Side-chain swaps in a minibinder against a PqqD family protein

A tryptophan in a loop was the most distinctive residue of this site. Beside it ran strands carrying histidine, valine, tyrosine, methionine and arginine, a mix of greasy and polar side chains. The target was a PqqD family protein of the HPr-rel-A system from Pseudoduganella, possibly just one domain of it, and the binder was a helical minibinder of 93 residues.

Target sequence: MWQLMPGQSLRYHTWDNEVYVLYNDMSGDTHMLDAAAIEVLTALASGPRDATQLAQSLQLDAGLDSARQLAELLSELLRLALIHTTAC

Starting binder: SEAEREAEILARHTLEFIILLVIEAATDRGEDLTLEQFRERVIEQVRRLVANLPDPEERARLGKAFDELLASEEGEELIREGYEEYKRRRAAQ

Folding the sequences together gives this model.
């Protein structure tokens, strides 16, 4: 369902493994992201994933707060043109 | 304050990473950049990164920290050193 935008190389740097600075190949922009965002992008680098598969990759609880937080993260990555959906 | 000191540290590390990303992108594209063009790209990327921060308070603190860093001798030296590294990589292609 979710995929990296075509052409994204996942080029980023971090000094503390908590704050990451990532280059967006599509826009030419640079983004400051947290580790959860990088884990989502890394999981998608190996192929499309749905939200359940991403939650498993991130070791998230089955709780509703975790599902909501992941949905908000995916929304933000979509807004930044780092990912897109192939649903339907 | 503590929040301002943290923003200064974050700005410095983030600038170093933006510089690295500009080096990598320009090298991969085989671009011929002057120092002025390189500096302009770095500054533009800083501005775009800050504009994309969702929290208005963090935008203001980090934006101020970047403005001060980019106006300083330290910021200029970081950009100049980054440009020299870019030139070294271009020469190796």
């Amino acid at each position: 369902m979710w995929q990296l935008m075509p052409g994204q190389s996942l080029r980023y740097h971090t000094w503390d493994n908590e704050v990451y600075v990532l280059y967006n190949d599509m826009s030419g922009d640079t983004h400051m992201l947290d580790a959860a965002a990088i884990e989502v992008l890394t999981a998608l680098a190996s192929g499309p994933r749905d939200a359940t598969q991403l939650a498993q990759s991130l070791q998230l609880d089955a709780g509703l707060d975790s599902a909501r937080q992941l949905a908000e993260l995916l929304s933000e990555l979509l807004r930044l043109a780092l990912i897109h959906t192939t649903a339907c | 304050s503590e929040a301002e000191r943290e923003a200064e540290i974050l700005a410095r590390h983030t600038l170093e990473f933006i510089i690295l990303l500009v080096i990598e992108a320009a090298t991969d594209r085989g671009e011929d950049l002057t120092l002025e063009q390189f500096r302009e790209r770095v500054i533009e990327q800083v501005r775009r990164l800050v504009a994309n921060l969702p929290d208005p308070e963090e935008r203001a603190r980090l934006g101020k920290a970047f403005d001060e860093l980019l106006a300083s001798e330290e910021g200029e030296e970081l950009i100049r050193e980054g440009y020299e590294e870019y030139k070294r990589r271009r020469a190796a292609q």

All structures and effects on binding here came from computer prediction, not from bench experiments.

At the start, the binder's first helix lay against target R11, H13, W15, V21 and Y23, while its second helix met the stretch from target G28 to M32. Each trial made one swap in the baseline, meaning the best design up to that point.

Trial 1. For L53->V, the prediction flagged affinity as down. Binder L53 sat in the loop after the second helix and rested against target M32. With valine, the model could not place the binder reliably, so there were no new contacts to compare. Valine is shorter and branches closer to the backbone, and it may have either fallen short of the methionine or suited the loop poorly. Leucine stayed.

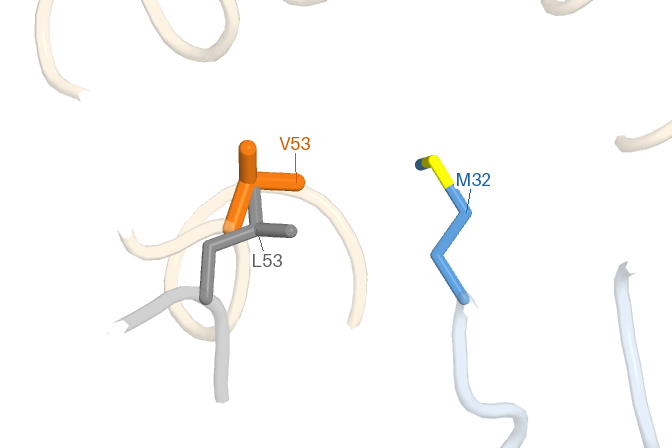
The L53->V swap beside target M32, with the old side chain in gray, the new one in orange and target residues in blue. Here and below, any dashes link polar atoms that lie close in one sampled model; the text follows the consensus of the predictions, so the two can differ.

Trial 2. The model suggested that D28->P left affinity about where it was. Binder D28, in the first helix, had formed a salt bridge with target R11, whereas proline made no lasting contact. Binder F17 also traded target T14 and W15 for Y12, and binder L21 lost target H13. The level result suggested that the salt bridge was dispensable here, but the swap was not kept.

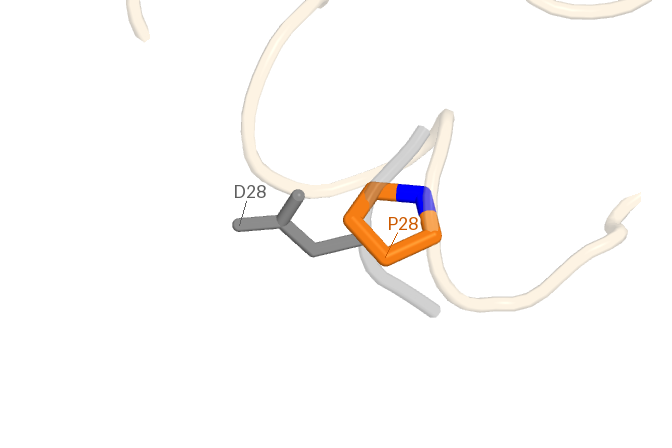
The D28->P swap, with the old binder laid onto the new pose and no target residue near enough to draw.

Trial 3. Taken on its own, E24->H appeared to disfavor binding in the model. Binder E24, on the first helix, had leaned against target R11 and hydrogen-bonded to target H13. The histidine variant had no trustworthy docked structure. Replacing a flexible, negatively charged side chain with a ring plausibly made a poorer match for an arginine and a histidine. The baseline was unchanged.

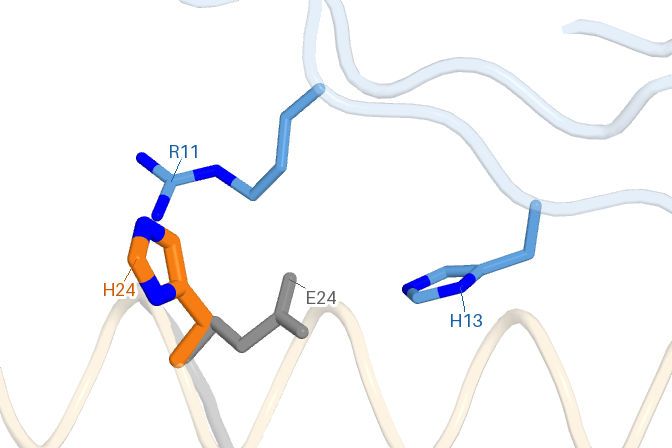
The E24->H swap near target R11 and H13, with the variant laid onto the earlier design's pose.

Trial 4. With L20->I in place, predicted binding stayed roughly level. Binder L20, on the first helix, touched target H13, and isoleucine did the same. The two side chains have the same size and differ in where they branch, a distinction this contact apparently ignored. Leucine was retained.

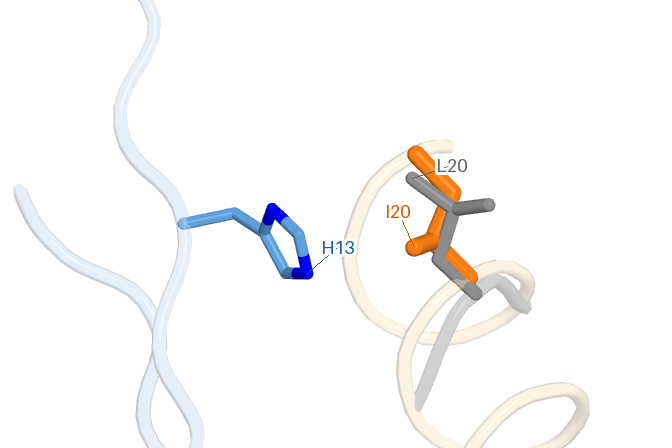
The L20->I swap next to target H13.

Trial 5. The L49->P variant was predicted to be a far weaker binder than the baseline. Binder L49, in the second helix, had nestled against target T30, H31 and M32, and with proline the model found no convincing way to dock. Proline has little reach and lacks the backbone NH that a helix uses for hydrogen bonding, so it probably both removed a hydrophobic contact and distorted the helix. It was discarded.

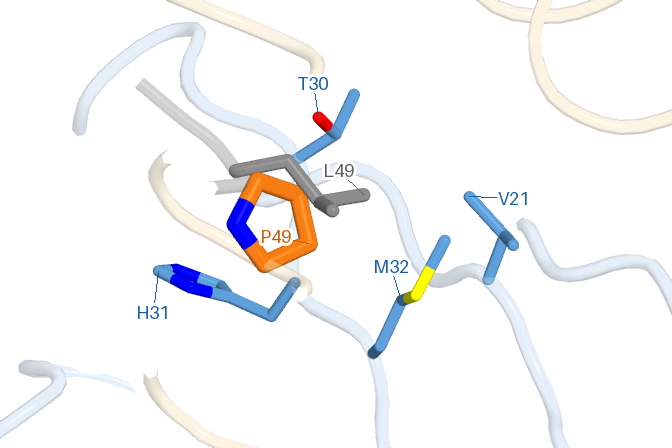
The L49->P swap among target V21, T30, H31 and M32.

Trial 6. The swap was L20->F, and the modelled hold on the target was neither much tighter nor much looser. Unlike leucine, phenylalanine made no consistent contact with target H13 or anything else on the target. Neighboring binder L21 also lost touch with target R11 and H13. The contacts did not explain why these losses cost so little. The baseline stood.

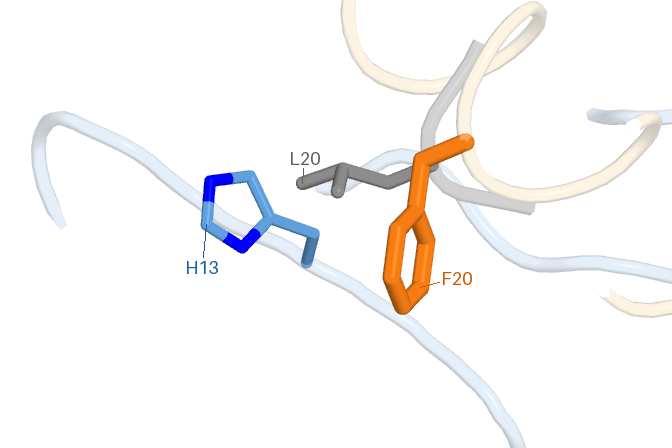
The L20->F swap next to target H13.

Trial 7. Predicted affinity came back down for E24->N. Where glutamate had reached target R11 and H13, asparagine left the binder without a dependable pose. It can still form hydrogen bonds, but it is shorter and uncharged. As with histidine, the loss of glutamate's charge or geometry was a reasonable suspect, and E24 remained.

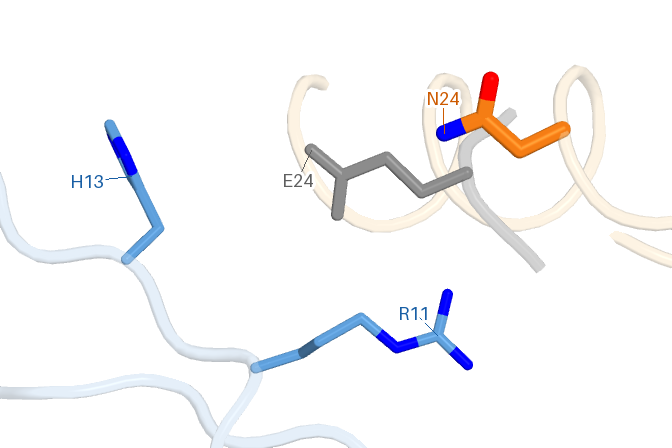
The E24->N swap near target R11 and H13.

Trial 8. According to the model, T14->I left affinity essentially unchanged. Binder T14, on the first helix, had lain against target V21 and M32, while isoleucine kept only V21. Both side chains branch right next to the backbone, and replacing the hydroxyl with more hydrocarbon brought no evident benefit, even on this greasy patch. The swap was not adopted.

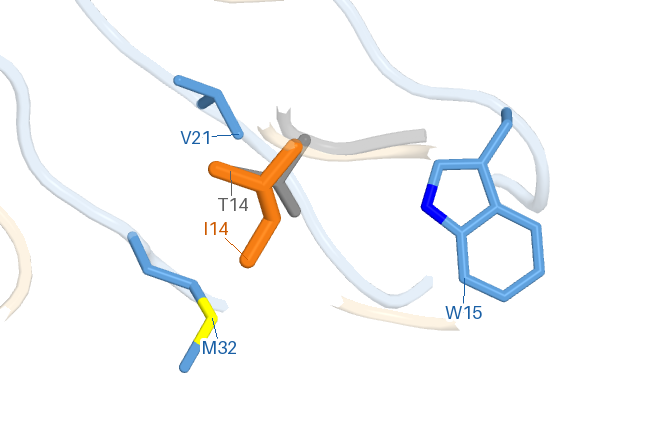
The T14->I swap with target W15, V21 and M32.

Trial 9. By itself, A25->V appeared to favor binding strongly in the prediction. Binder A25, on the first helix, had made no stable contact with the target, but valine reached target R11 and Y23. Its extra methyl groups likely filled an empty space against the tyrosine ring and the hydrocarbon stem of the arginine, both of which offer nonpolar surface despite their polar tips. This variant became the baseline.

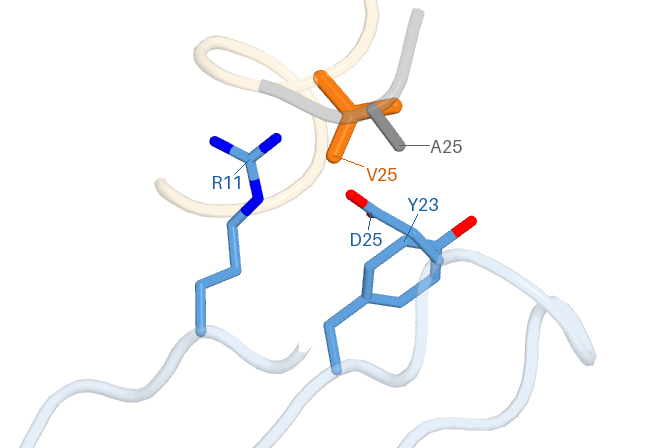
The A25->V swap with target R11, Y23 and D25.

Trial 10. Once T14->S was in place, predicted binding rose. Serine only grazed target V21 and M32, where threonine had sat against them. The gains came on the second helix, as binder L49 picked up target V21 and binder N52 formed a hydrogen bond to the backbone of target T30. Removing the branch may have let the binder settle closer, which would also fit isoleucine's failure to help. S14 was carried forward with V25.

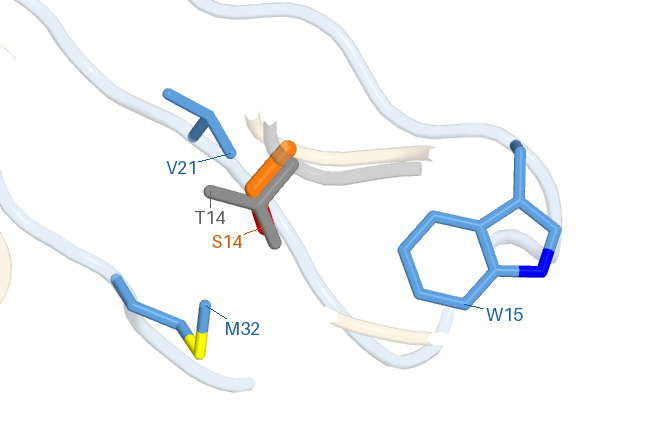
The T14->S swap with target W15, V21 and M32.

Trial 11. The L49->F variant came out as a weaker predicted binder than the baseline. Phenylalanine touched the same target residues as leucine, V21, T30, H31 and M32, and binder L53 regained a contact with M32. However, binder Q45 no longer pressed against target Y23 and T30, and binder R48 lost a hydrogen bond to the backbone of target G28. The rigid ring may have nudged this part of the second helix away. Leucine stayed.

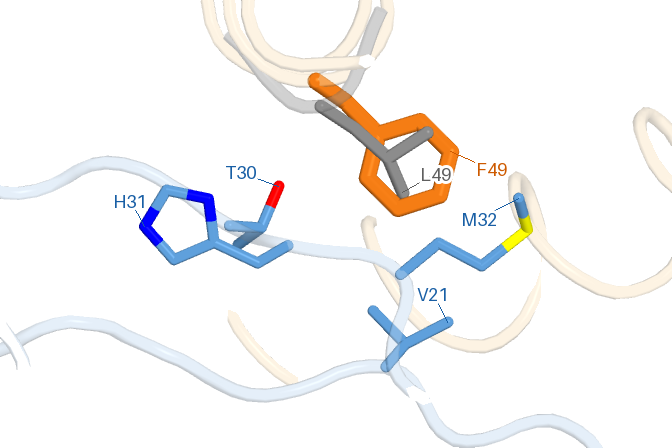
The L49->F swap among target V21, T30, H31 and M32.

Trial 12. The swap was V25->L, and the computed hold on the target was looser. Leucine kept target Y23 but gave up R11. Binder E24 gained a salt bridge to R11 while losing its hydrogen bond to target H13, and binder L21 and Q45 lost their packing against target H13 and T30, respectively. If alanine had underfilled this space, leucine seemed to overfill it and disturb its neighbors. Valine remained.

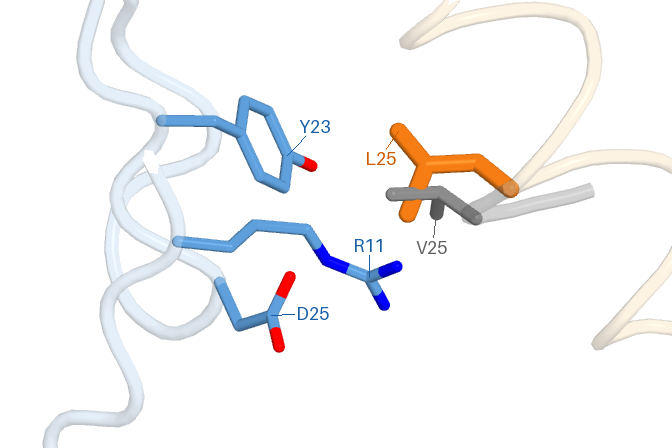
The V25->L swap with target R11, Y23 and D25.

Trial 13. For F17->M, the predicted affinity went up. Binder F17, on the first helix, had sat against target H13, T14, W15 and V21, and methionine kept all of them. Binder E24 also gained packing against target H13. The contacts changed too little to settle the reason, but a flexible chain may have followed this uneven surface better than a flat ring. M17 joined S14 and V25 in the baseline.

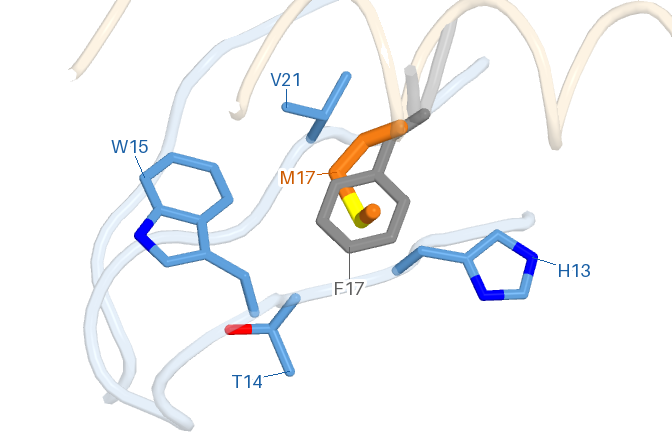
The F17->M swap with target H13, T14, W15 and V21.

Trial 14. The model indicated that E24->Q left affinity lower than before. Glutamate had both hydrogen-bonded to target H13 and rested against it, whereas glutamine only brushed target R11 and H13. Binder L49 also lost target H31. Glutamine has nearly the same shape as glutamate, so this result, along with the histidine and asparagine variants, pointed to the charged carboxylate as the useful feature. The swap was dropped.

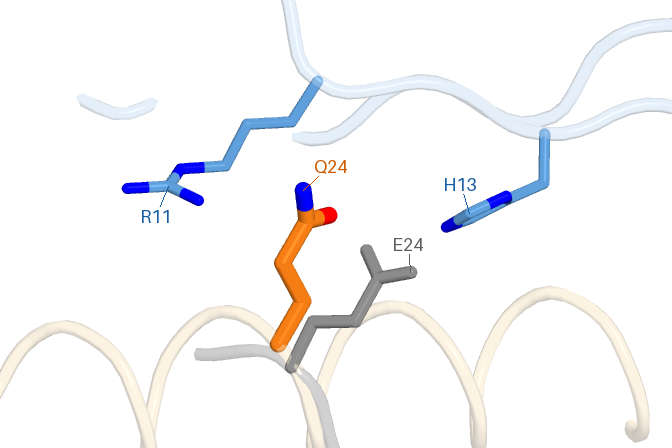
The E24->Q swap near target R11 and H13.

Trial 15. On its own, L21->K appeared to disfavor modelled binding heavily. Binder L21 lay at the center of the first helix's footprint, against target R11, H13, V21 and Y23. With lysine, no credible complex emerged. The swap would have put a positive charge into a largely nonpolar contact beside an arginine, so both the cost of burying it and charge repulsion were likely causes. The baseline kept leucine.

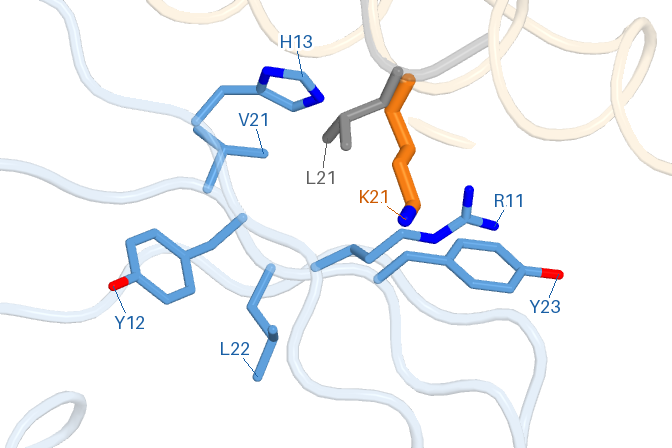
The L21->K swap with target R11, Y12, H13, V21, L22 and Y23.

Trial 16. With P54->E, computed binding held about steady. Binder P54, in the loop after the second helix, had touched target E76 in a helical part of the target. Glutamate brought a like charge close to E76 but also lay against target R79. The unfavorable and favorable neighbors may have offset each other, or this edge of the interface may have mattered little. Proline was retained.

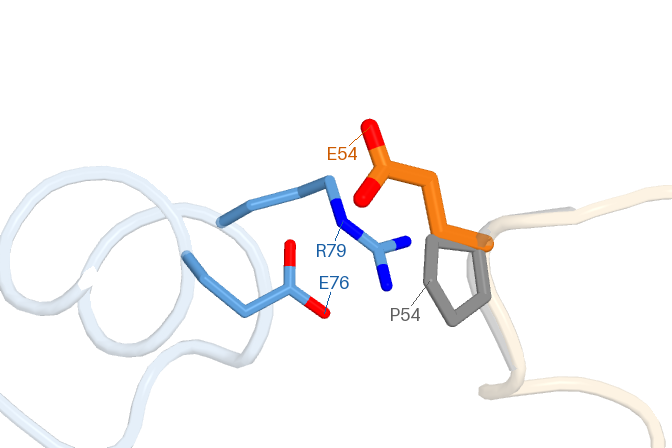
The P54->E swap with target E76 and R79.

Trial 17. The L49->M variant was predicted to bind much like the baseline. Methionine reproduced leucine's contacts with target V21, T30, H31 and M32. Set beside proline and phenylalanine, this suggested that the position suited a helix-friendly, medium-sized hydrophobic side chain with some flexibility. With nothing gained, leucine stayed.

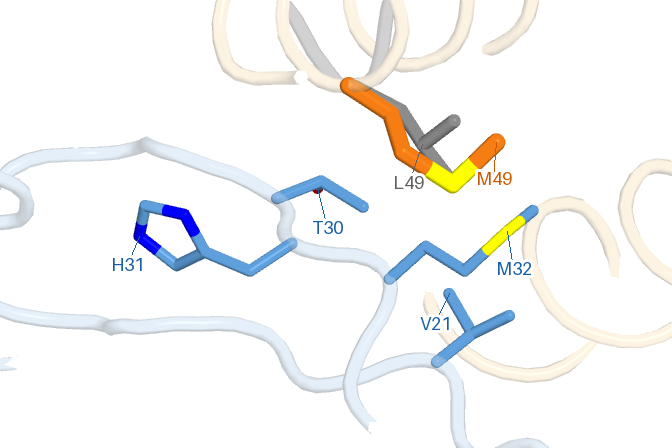
The L49->M swap among target V21, T30, H31 and M32.

Trial 18. The swap was L20->E, and the predicted grip on the target was about the same. Glutamate lay against target H13 as leucine had. Since isoleucine and phenylalanine had also made little difference, binder position 20 probably sat on the rim of the interface, where a charge could stay in water. The baseline did not change.

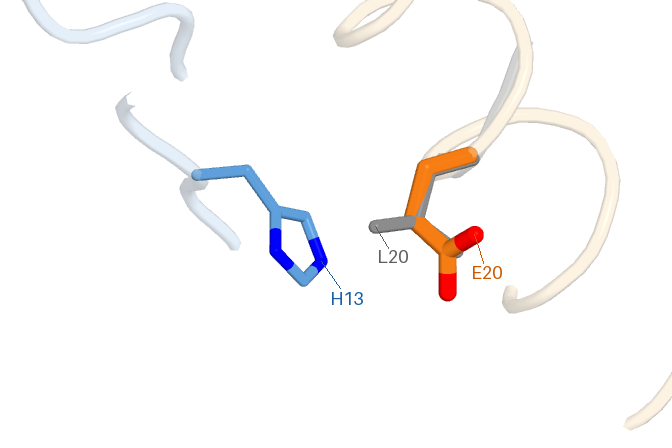
The L20->E swap next to target H13.

The best design overall was the baseline set in trial 13, carrying T14->S + F17->M + A25->V. It was predicted to bind far better than the starting design, and the model was confident in its interface.

Final binder: SEAEREAEILARHSLEMIILLVIEVATDRGEDLTLEQFRERVIEQVRRLVANLPDPEERARLGKAFDELLASEEGEELIREGYEEYKRRRAAQ

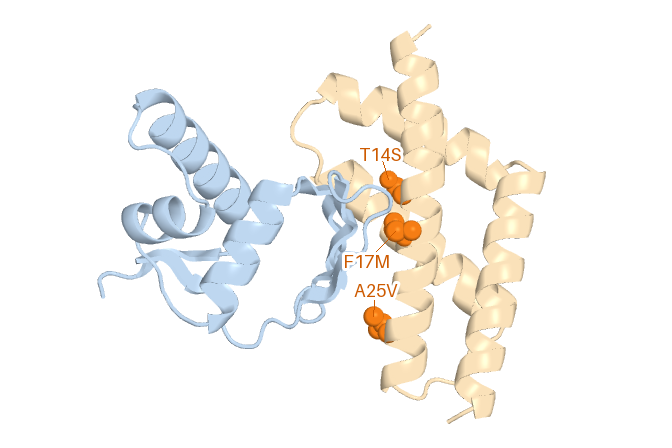
The whole final complex, with the target in pale blue, the binder in pale orange and the side chains that differ from the start as orange spheres.

For this target, the predictions favored a closely fitted hydrophobic stripe along the binder's first helix. That meant methionine at 17 against target H13, T14, W15 and V21, leucine at 21 against target R11, H13, V21 and Y23, and valine at 25 against target R11 and Y23. They also favored a small serine at binder position 14 and a glutamate at 24, hydrogen-bonded to target H13.

On the second helix, the predictions favored leucine or methionine at 49, facing target V21 and T30 to M32. Around it, binder Q45, R48 and N52 made hydrogen bonds to the target stretch from S27 to H31, though none was swapped to test its worth. Leucine was preferred to valine at binder position 53 in the starting design, although it had no steady target contact in the final one. Binder positions 20, 28 and 54 tolerated the swaps tried.

The things to avoid, by these predictions, were above all lysine at binder position 21 and proline at 49, followed by neutral replacements for E24 and extra bulk such as leucine at 25 or phenylalanine at 49.